A tyrosine on one helix of the target, a DUF7768 domain-containing protein, lay where the two chains of an antibody Fv met, touched by both VH and VL. Around it were a broad aromatic surface, a basic patch and a short histidine-bearing loop.

Target sequence: MSEATLAIAKLRTNKPNPNYRPLIFVVAPFTEVVKKDPVIVHKVQSYCRFVYQHGGIPICPQLYLPQFINLHHSQEFQVATFINIVLLTKCAEAWSFGKPTHDMCYFIRFAKRKNKNIRYFNNEMEAN

Starting design: VH: EVTLKESGPALVKPTQTLTLTCTFSGFSFSEIGVAVGWIRQPPGKALEWLANIYYSDEKNYNPSLKNRLTISKDTSKNQVVLTMTNMDPVDTATYYCARNYFFRFDVWGQGTMVTVSS VL: DIQMTQSPSSLSASVGDRVTITCLASEDVGFLFAWYQQKPGKAPKLLIYAAELLESGVPSRFSGSGSGTDYTLTISSLQPEDFATYYCQQGLGSTTTFGGGTKVEIK

Structure prediction before any mutation:
């Protein structure tokens, strides 16, 4: 069994609803998605699909917030960072994809401080 | 290896304009969330924030000094420039530039002492 | 403008003591809060950011806590190298404010 399959199985333990899906925070390059590089955007979308296919609910503010928050404005970036932290805090786990960037490391360190389990995958979604 | 270094005059006469340059390496304003700030410290006194310039070219100034301050950046030279007009002996201080990244000043220059006197 | 009230302005302590420094912000500054250490003749050094996150290379005896308007830096067992001046800093909105500083001196 893959690490992702085992992680979801553990989080489903003692959940009577067969449709239950744990919230999984997707840690991916936030600043790279803001640059709107189609290759990076599609890659982050594939991380969300990976979470979905393994039975989680992907929480990925990196894809969501740029649709209505101007991240090129420093005060809106400040609020966007706060929204990421709030959503991370509400997730069961965080799953990190690819080599951590500076913005990814910020959220990884915050997740560790909040005692969230963090799982690491490469950019091909293979367990590290 | 992020570094910043302040440069400018060590001595300025009252009423003159101070121009300070912060030259940095190891990061760029192409990184979202990056800023460079100026902070001063009179001898034996507390830190006082002066100004920030952000990756977006947004600028923020200490409200008590904003009529005297101008901050700018030259991204091709990795430089930030602070100008402070109408210098007075009370402005004698060590002036620091520092990188602000994700809402904290994580790397500081060594500081440059500016003395304002006749 | 956000005002920062840092207390105490100075304290004397012995090696091994638990030291607590407080900052009160005039309004809710959230997680946009940091603590710095400064030794004489040196630039300040970041200790704590996001109110409670320890900067890389900072000893685990340093900790930050607080939310809203009330923030605390704690040194669990003071060491000889910890005698310094400490500053809090907020960065909410369009301004940045440092506290007035706390000088920690040997008793």
């Amino acid at each position: 069994m893959s690490e992702a399959t085992l992680a979801i199985a553990k989080l489903r333990t003692n959940k009577p609803n067969p449709n239950y899906r744990p919230l999984i925070f997707v840690v991916a390059p936030f600043t790279e998605v803001v640059k709107k590089d189609p290759v990076i955007v599609h890659k982050v979308q594939s991380y969300c699909r990976f979470v979905y296919q393994h039975g989680g609910i992907p929480i990925c503010p990196q894809l969501y917030l740029p649709q209505f928050i101007n991240l090129h404005h420093s005060q809106e970036f400040q609020v966007a960072t706060f929204i990421n932290i709030v959503l991370l805090t509400k997730c069961a786990e965080a799953w990190s994809f690819g080599k951590p960037t500076h913005d990814m490391c910020y959220f990884i360190r915050f997740a560790k401080r909040k005692n969230k389990n963090i799982r690491y995958f490469n950019n091909e979604m293979e367990a590290n | 290896e992020v570094t910043l270094k302040e440069s400018g005059p060590a001595l300025v006469k009252p009423t003159q304009t101070l121009t300070l340059t912060c030259t940095f390496s190891g990061f760029s304003f192409s990184e979202i969330g990056v800023a460079v700030g100026w902070i001063r410290q009179p001898p034996g006194k507390a830190l006082e924030w002066l100004a920030n310039i952000y990756y977006s070219d947004e600028k923020n100034y200490n409200p008590s000094l904003k009529n005297r301050l101008t901050i700018s950046k030259d991204t091709s030279k990795n430089q930030v420039v602070l100008t402070m007009t109408n210098m007075d002996p009370v402005d004698t201080a060590t002036y620091y530039c520092a990188r602000n990244y994700f809402f904290r000043f994580d790397v500081w220059g060594q500081g440059t002492m500016v003395t304002v006197s006749s | 403008d956000i005002q920062m009230t840092q207390s105490p302005s100075s304290l004397s302590a012995s090696v091994g003591d638990r030291v607590t420094i407080t900052c009160l912000a005039s309004e809710d500054v959230g997680f946009l809060f940091a603590w710095y250490q400064q030794k004489p003749g040196k630039a300040p050094k970041l200790l704590i950011y996001a109110a409670e996150l320890l900067e890389s290379g900072v000893p685990s005896r340093f900790s930050g806590s607080g939310s809203g308007t009330d923030y605390t830096l704690t040194i669990s067992s003071l060491q000889p190298e910890d005698f310094a001046t400490y500053y809090c800093q907020q960065g909410l909105g369009s301004t940045t404010t440092f506290g007035g500083g706390t000088k920690v001196e040997i008793k």

All structures and binding outcomes described here were predicted by computation, not measured. Residues are numbered sequentially along each chain rather than by an antibody scheme. Binder residues carry VH or VL, and those without a chain label belong to the target. Each round was compared with the baseline, the best design up to that point.

## Round 1: VH 33 and 101

VH G33→P changed a CDR-H1 glycine that grazed F77, and VH Y101→K replaced a CDR-H3 ring resting on H102. Together they were expected to hurt binding and were dropped. No reliable pose emerged. Proline may have strained the loop, or lysine may have replaced the ring poorly.

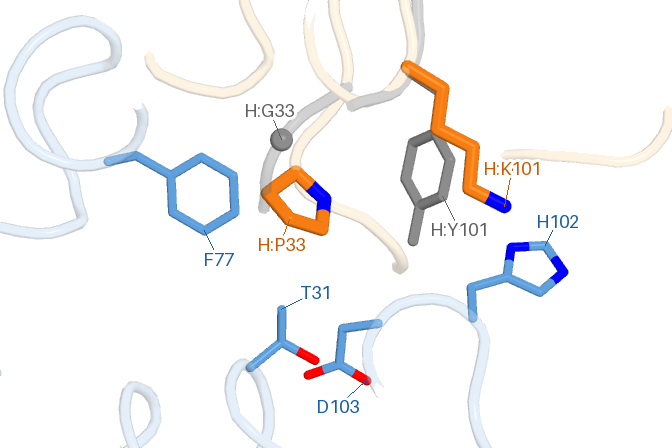
VH G33→P and VH Y101→K laid onto the baseline pose near T31, F77, H102 and D103, with old side chains gray, new ones orange and target residues blue. Dashes in these pictures mark polar contacts in a single prediction; the discussion ignores those that don't recur across predictions.

## Round 2: VL 52

VL E52→Y altered a CDR-L2 glutamate that lay against R113 and formed salt bridges with R113 and K114. The mutation was expected to hurt, so the baseline stood. The variant could not be placed with confidence, but a neutral ring presumably lost the attraction to those two positive side chains.

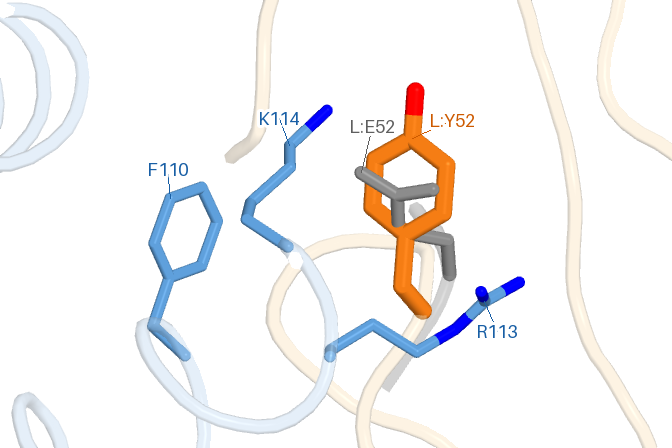
VL E52→Y beside F110, R113 and K114.

## Round 3: VH 30 and 103, VL 53

This round combined VH S30→D, VH F103→L and VL L53→I. The serine had no steady contact, the phenylalanine touched F77, Q78 and T81, and the VL leucine met F110 and R113. Expected to hurt, the set was discarded. Its pose was uncertain. Reshaping two hydrophobic contacts may have loosened the fit, though no mutation was isolated.

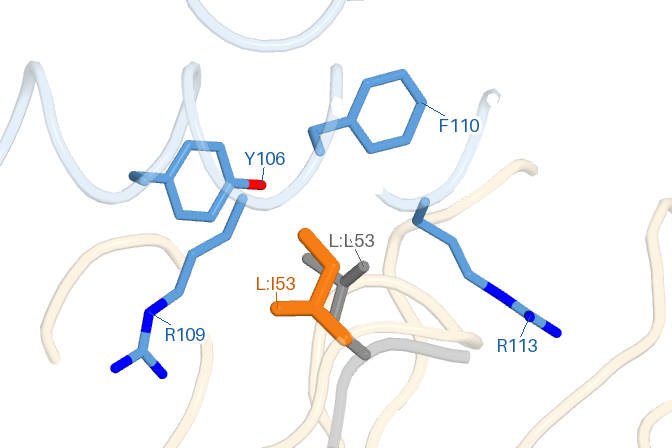
VL L53→I among Y106, R109, F110 and R113.

## Round 4: VH 103, VL 52

VH F103→I removed the ring against F77, Q78 and T81, while VL E52→R reversed the charge paired with R113 and K114. The pair was expected to hurt and was not kept. No dependable structure resulted, but repulsion from the basic patch and poorer coverage by isoleucine were both plausible.

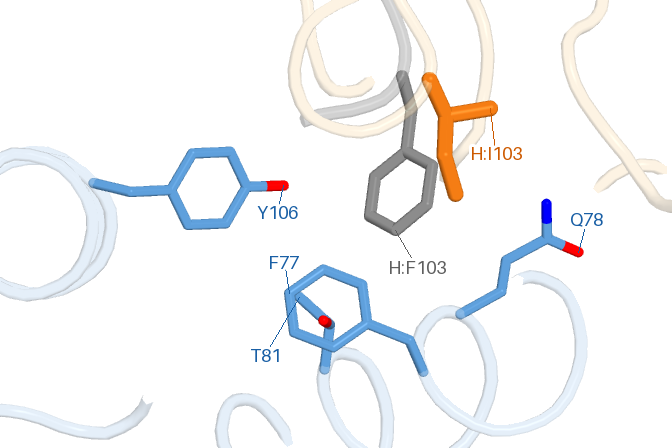
VH F103→I laid onto the baseline pose, with F77, Q78, T81 and Y106.

## Round 5: VL 31

In CDR-L1, VL F31→R replaced a ring nestled against T81, F82 and I85. Arginine was expected to hurt, and phenylalanine stayed. The binding mode was unresolved, though this largely nonpolar patch probably favored a broad, uncharged side chain.

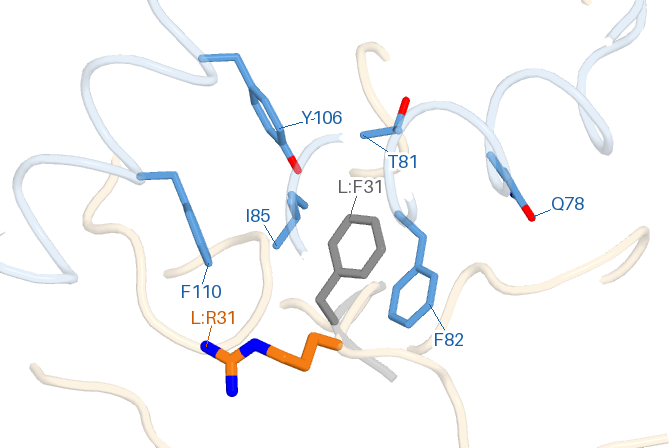
VL F31→R facing T81, F82, I85 and their neighbors.

## Round 6: VL 31 and 93

VL F31→V shrank the same contact with T81, F82 and I85, and VL G93→Q changed a CDR-L3 glycine whose backbone hydrogen-bonded to Q78. This combination was expected to hurt and was set aside. It gave no trustworthy pose. Valine may have been too small for the patch, or glutamine may have crowded the loop.

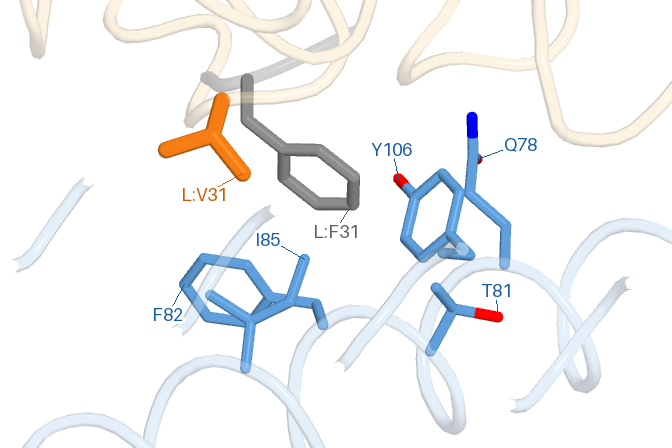
VL F31→V with Q78, T81, F82, I85 and Y106.

## Round 7: VH 58

VH E58→T shortened a CDR-H2 residue that hydrogen-bonded to both the backbone and side chain of S74. With threonine expected to hurt, the starting design remained the baseline. The new geometry was unclear, but threonine probably lacked the reach to make both bonds.

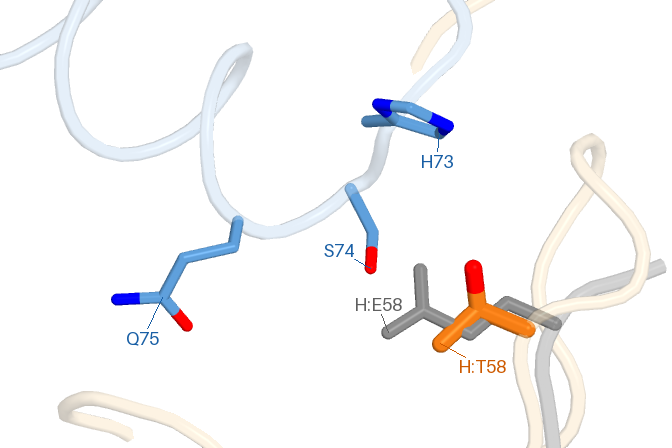
VH E58→T next to H73, S74 and Q75.

## Round 8: VH 102

VH F102→Y added a hydroxyl to the CDR-H3 ring seated among F77, T81, D103 and Y106. It was expected to help and entered the baseline. Tyrosine kept those contacts except T81, while VH S56 began touching H72 and hydrogen-bonding to its backbone. No bond from the new hydroxyl was seen, so the benefit may have come from a small shift in seating.

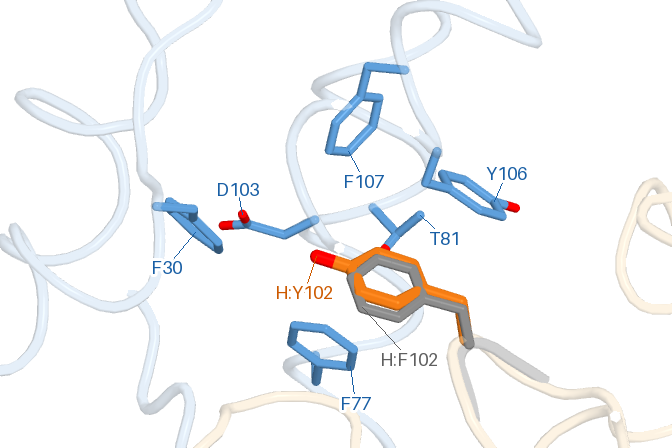
VH F102→Y surrounded by F30, F77, T81, D103, Y106 and F107.

## Round 9: VH 60 and 102

VH N60→H changed a residue at the fringe of S74, and VH Y102→F took the hydroxyl off the ring contacting F77, D103 and Y106. Little difference was expected, so the baseline was retained. Histidine stayed peripheral, and phenylalanine kept all three contacts and added F107. Either ring apparently fitted, although the two mutations could have offset each other.

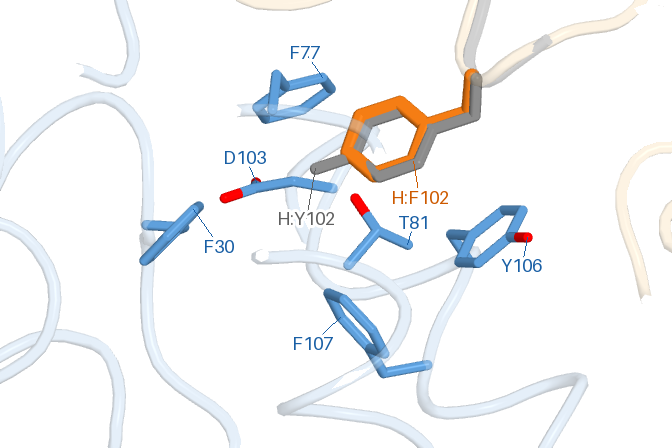
VH Y102→F amid F30, F77, T81, D103, Y106 and F107.

## Round 10: VL 54

VL L54→I altered a CDR-L2 residue that hydrogen-bonded to R109 through its backbone. It was expected neither to help nor to hurt and was not adopted. The bond survived, probably because it depended little on the side chain. Elsewhere, VH E58 lost its packing against S74.

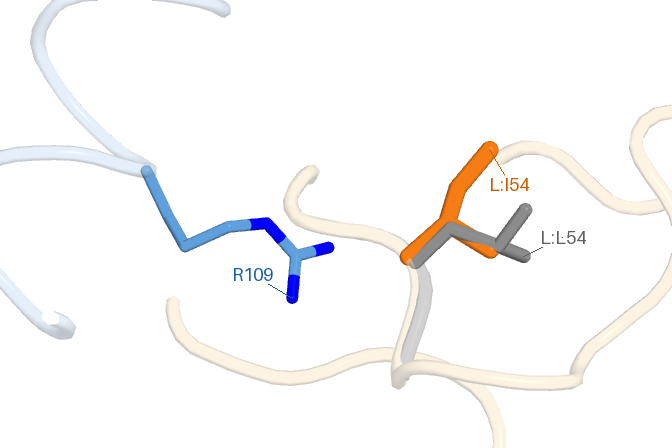
VL L54→I alongside R109.

## Round 11: VH 30 and 32

Both mutations fell in CDR-H1: VH S30→D, where serine now brushed K35, and VH I32→V, where isoleucine rested on T31, V34 and F77. The pair was expected to help and was carried forward. Aspartate formed a salt bridge with K35, and valine preserved all three contacts. The charge pair was a plausible contributor, though neither mutation was tested alone. This also suggested that the trouble in round 3 lay with the other two mutations.

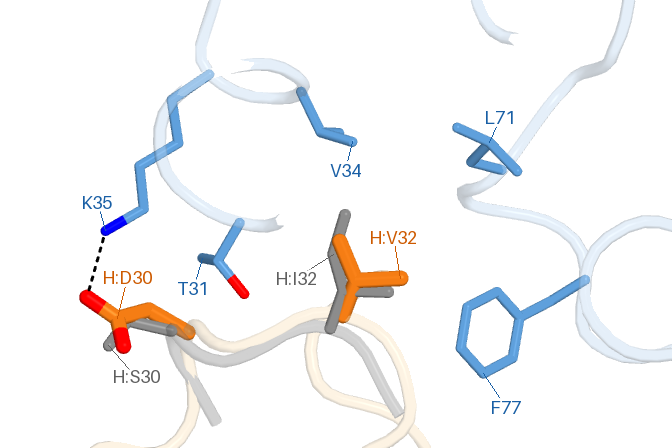
VH I32→V and VH S30→D near T31, V34, K35, L71 and F77.

## Round 12: VL 53 and 91

VL L53→M replaced the leucine against F110 and R113, and VL G91→Y put a ring on a glycine whose backbone bonded to Q78. They were expected to hurt badly and were rejected. No convincing pose was found. Tyrosine may have overfilled the space near Q78, although methionine could have shared the blame.

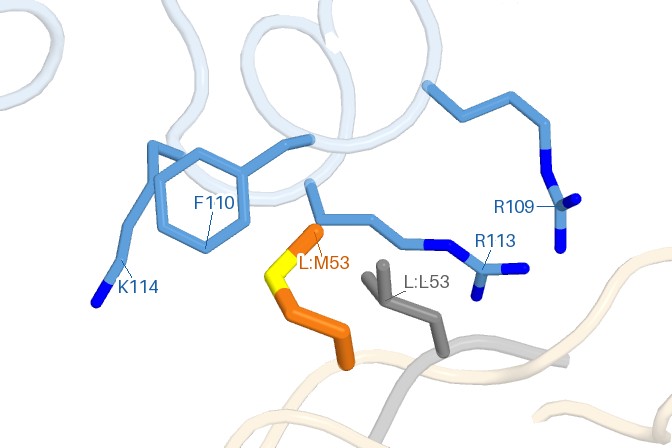
VL L53→M beside R109, F110, R113 and K114.

## Round 13: VH 56, 101 and 102

VH S56→N came with VH Y101→R and VH Y102→R. The serine touched H72 and bonded to its backbone. VH Y101 met H102 and the backbone of D103, while VH Y102 now contacted F77, T81, D103, Y106 and F107. The trio was expected to hurt severely, leaving the baseline unchanged. Placement was uncertain, but two adjacent positive charges probably suited this aromatic surface poorly, even with D103 nearby.

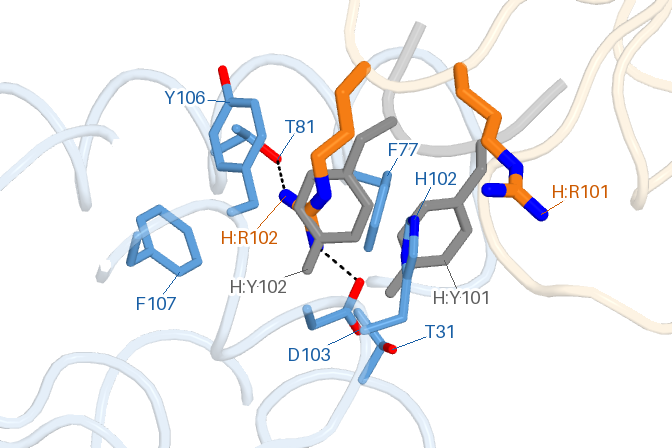
VH Y102→R and VH Y101→R with F77, H102, D103, Y106 and neighboring residues.

## Round 14: VH 54, VL 56

VH Y54→W enlarged a ring lying on S74, and VL S56→K changed a residue that skimmed R109. Binding was expected to stay about the same, and neither was kept. Both new residues made the old contacts, and VL A50 gained one with F110. These edge positions seemed to have room to spare.

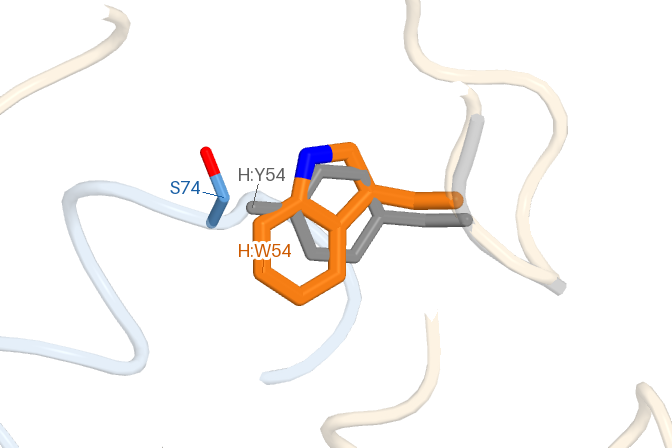
VH Y54→W next to S74.

## Round 15: VH 104, VL 92

VH R104→H and VL L92→K changed residues in only glancing contact with Y106 and Q78, respectively. Expected to help, both joined the baseline. Their own contacts stayed marginal. VL A50 settled against F110, while packing was lost between VH S56 and H72 and between VH F103 and T81. These shifts did not clearly explain the gain.

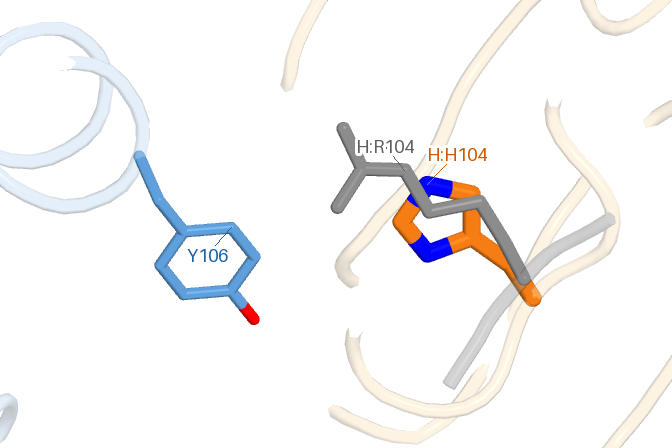
VH R104→H near Y106.

## Round 16: VH 101, VL 91 and 96

VH Y101→F removed the hydroxyl from a residue that touched H102 and bonded to the backbone of D103. VL G91→A added a methyl at a backbone contact with Q78, and VL T96→Y changed a residue with no steady partner. The three were expected to help and were adopted.

Phenylalanine gave up the hydrogen bond but lay against H102, D103 and Y106. Alanine kept the Q78 bond, and VL Y96 still had no regular contact. New hydrogen bonds linked the VH D30 backbone to K35 and VH N60 to S74, and VH E58 reached H73. Broader packing may have contributed, but the credit could not be divided.

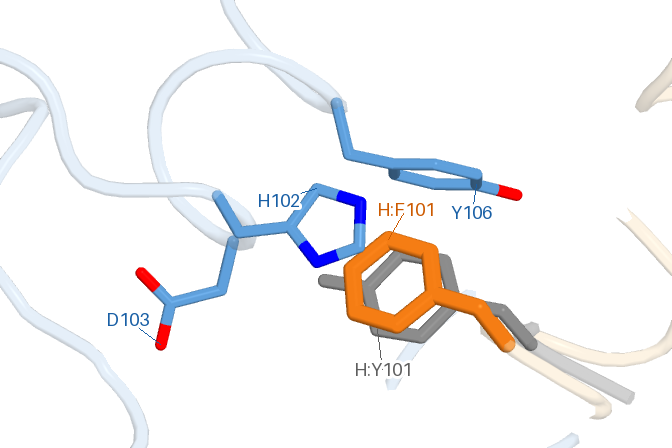
VH Y101→F with H102, D103 and Y106.

## Round 17: VL 50 and 92

VL A50→I enlarged a CDR-L2 residue resting on F110, and VL K92→N changed one that grazed Q78. The pair was expected to hurt greatly and was dropped. Isoleucine met I85 and Y106 instead of F110, and asparagine stayed marginal. VL E55 gained a backbone bond to R109, but VH E58 lost H73, VH N60 lost S74, and VH F103 lost a regained contact with T81. The added bulk may have tilted the Fv and disturbed VH.

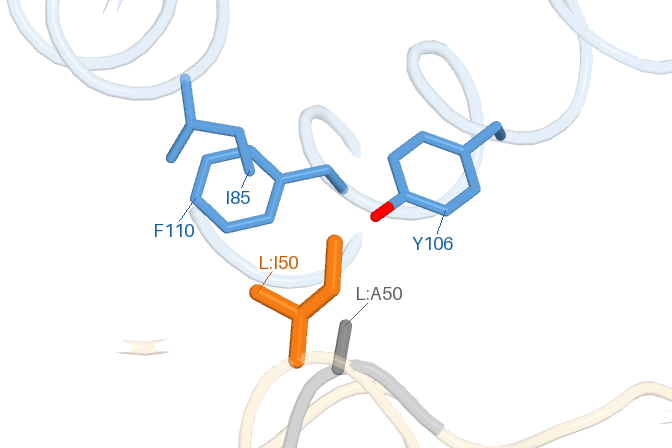
VL A50→I among I85, Y106 and F110.

## The final design

The round 16 design was the best overall, with predicted binding far better than at the start. It carried VH S30→D, VH I32→V, VH Y101→F, VH F102→Y, VH R104→H, VL G91→A, VL L92→K and VL T96→Y.

Final sequences: VH: EVTLKESGPALVKPTQTLTLTCTFSGFSFDEVGVAVGWIRQPPGKALEWLANIYYSDEKNYNPSLKNRLTISKDTSKNQVVLTMTNMDPVDTATYYCARNFYFHFDVWGQGTMVTVSS VL: DIQMTQSPSSLSASVGDRVTITCLASEDVGFLFAWYQQKPGKAPKLLIYAAELLESGVPSRFSGSGSGTDYTLTISSLQPEDFATYYCQQAKGSTYTFGGGTKVEIK

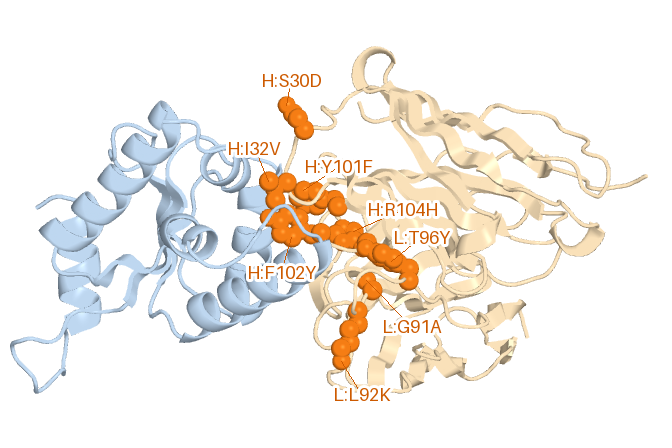
The final complex, with the target pale blue, the binder pale orange and side chains that differ from the start as orange spheres.

## What this target wants

The predictions favored an aromatic center: rings at VH 101, 102 and 103 against F77, T81, H102 and Y106, and phenylalanine at VL 31 over F82 and I85. Around it they favored acidic side chains, with VL E52 facing R113 and K114, VH D30 facing K35, and VH E58 hydrogen-bonding to S74. Small residues at VL 91 and 93 kept the backbone bonds to Q78, while VL A50 and VL L53 covered F110. VH 54 and VL 54 tolerated similar replacements.

The predictions argued against removing the VL 52 charge, shortening VH 58 or putting arginine at VL 31. Less directly, because those mutations came in groups, they also disfavored basic residues at VH 101 and 102, aliphatic ones at VH 103, and bulk at VL 50, 91 or 93.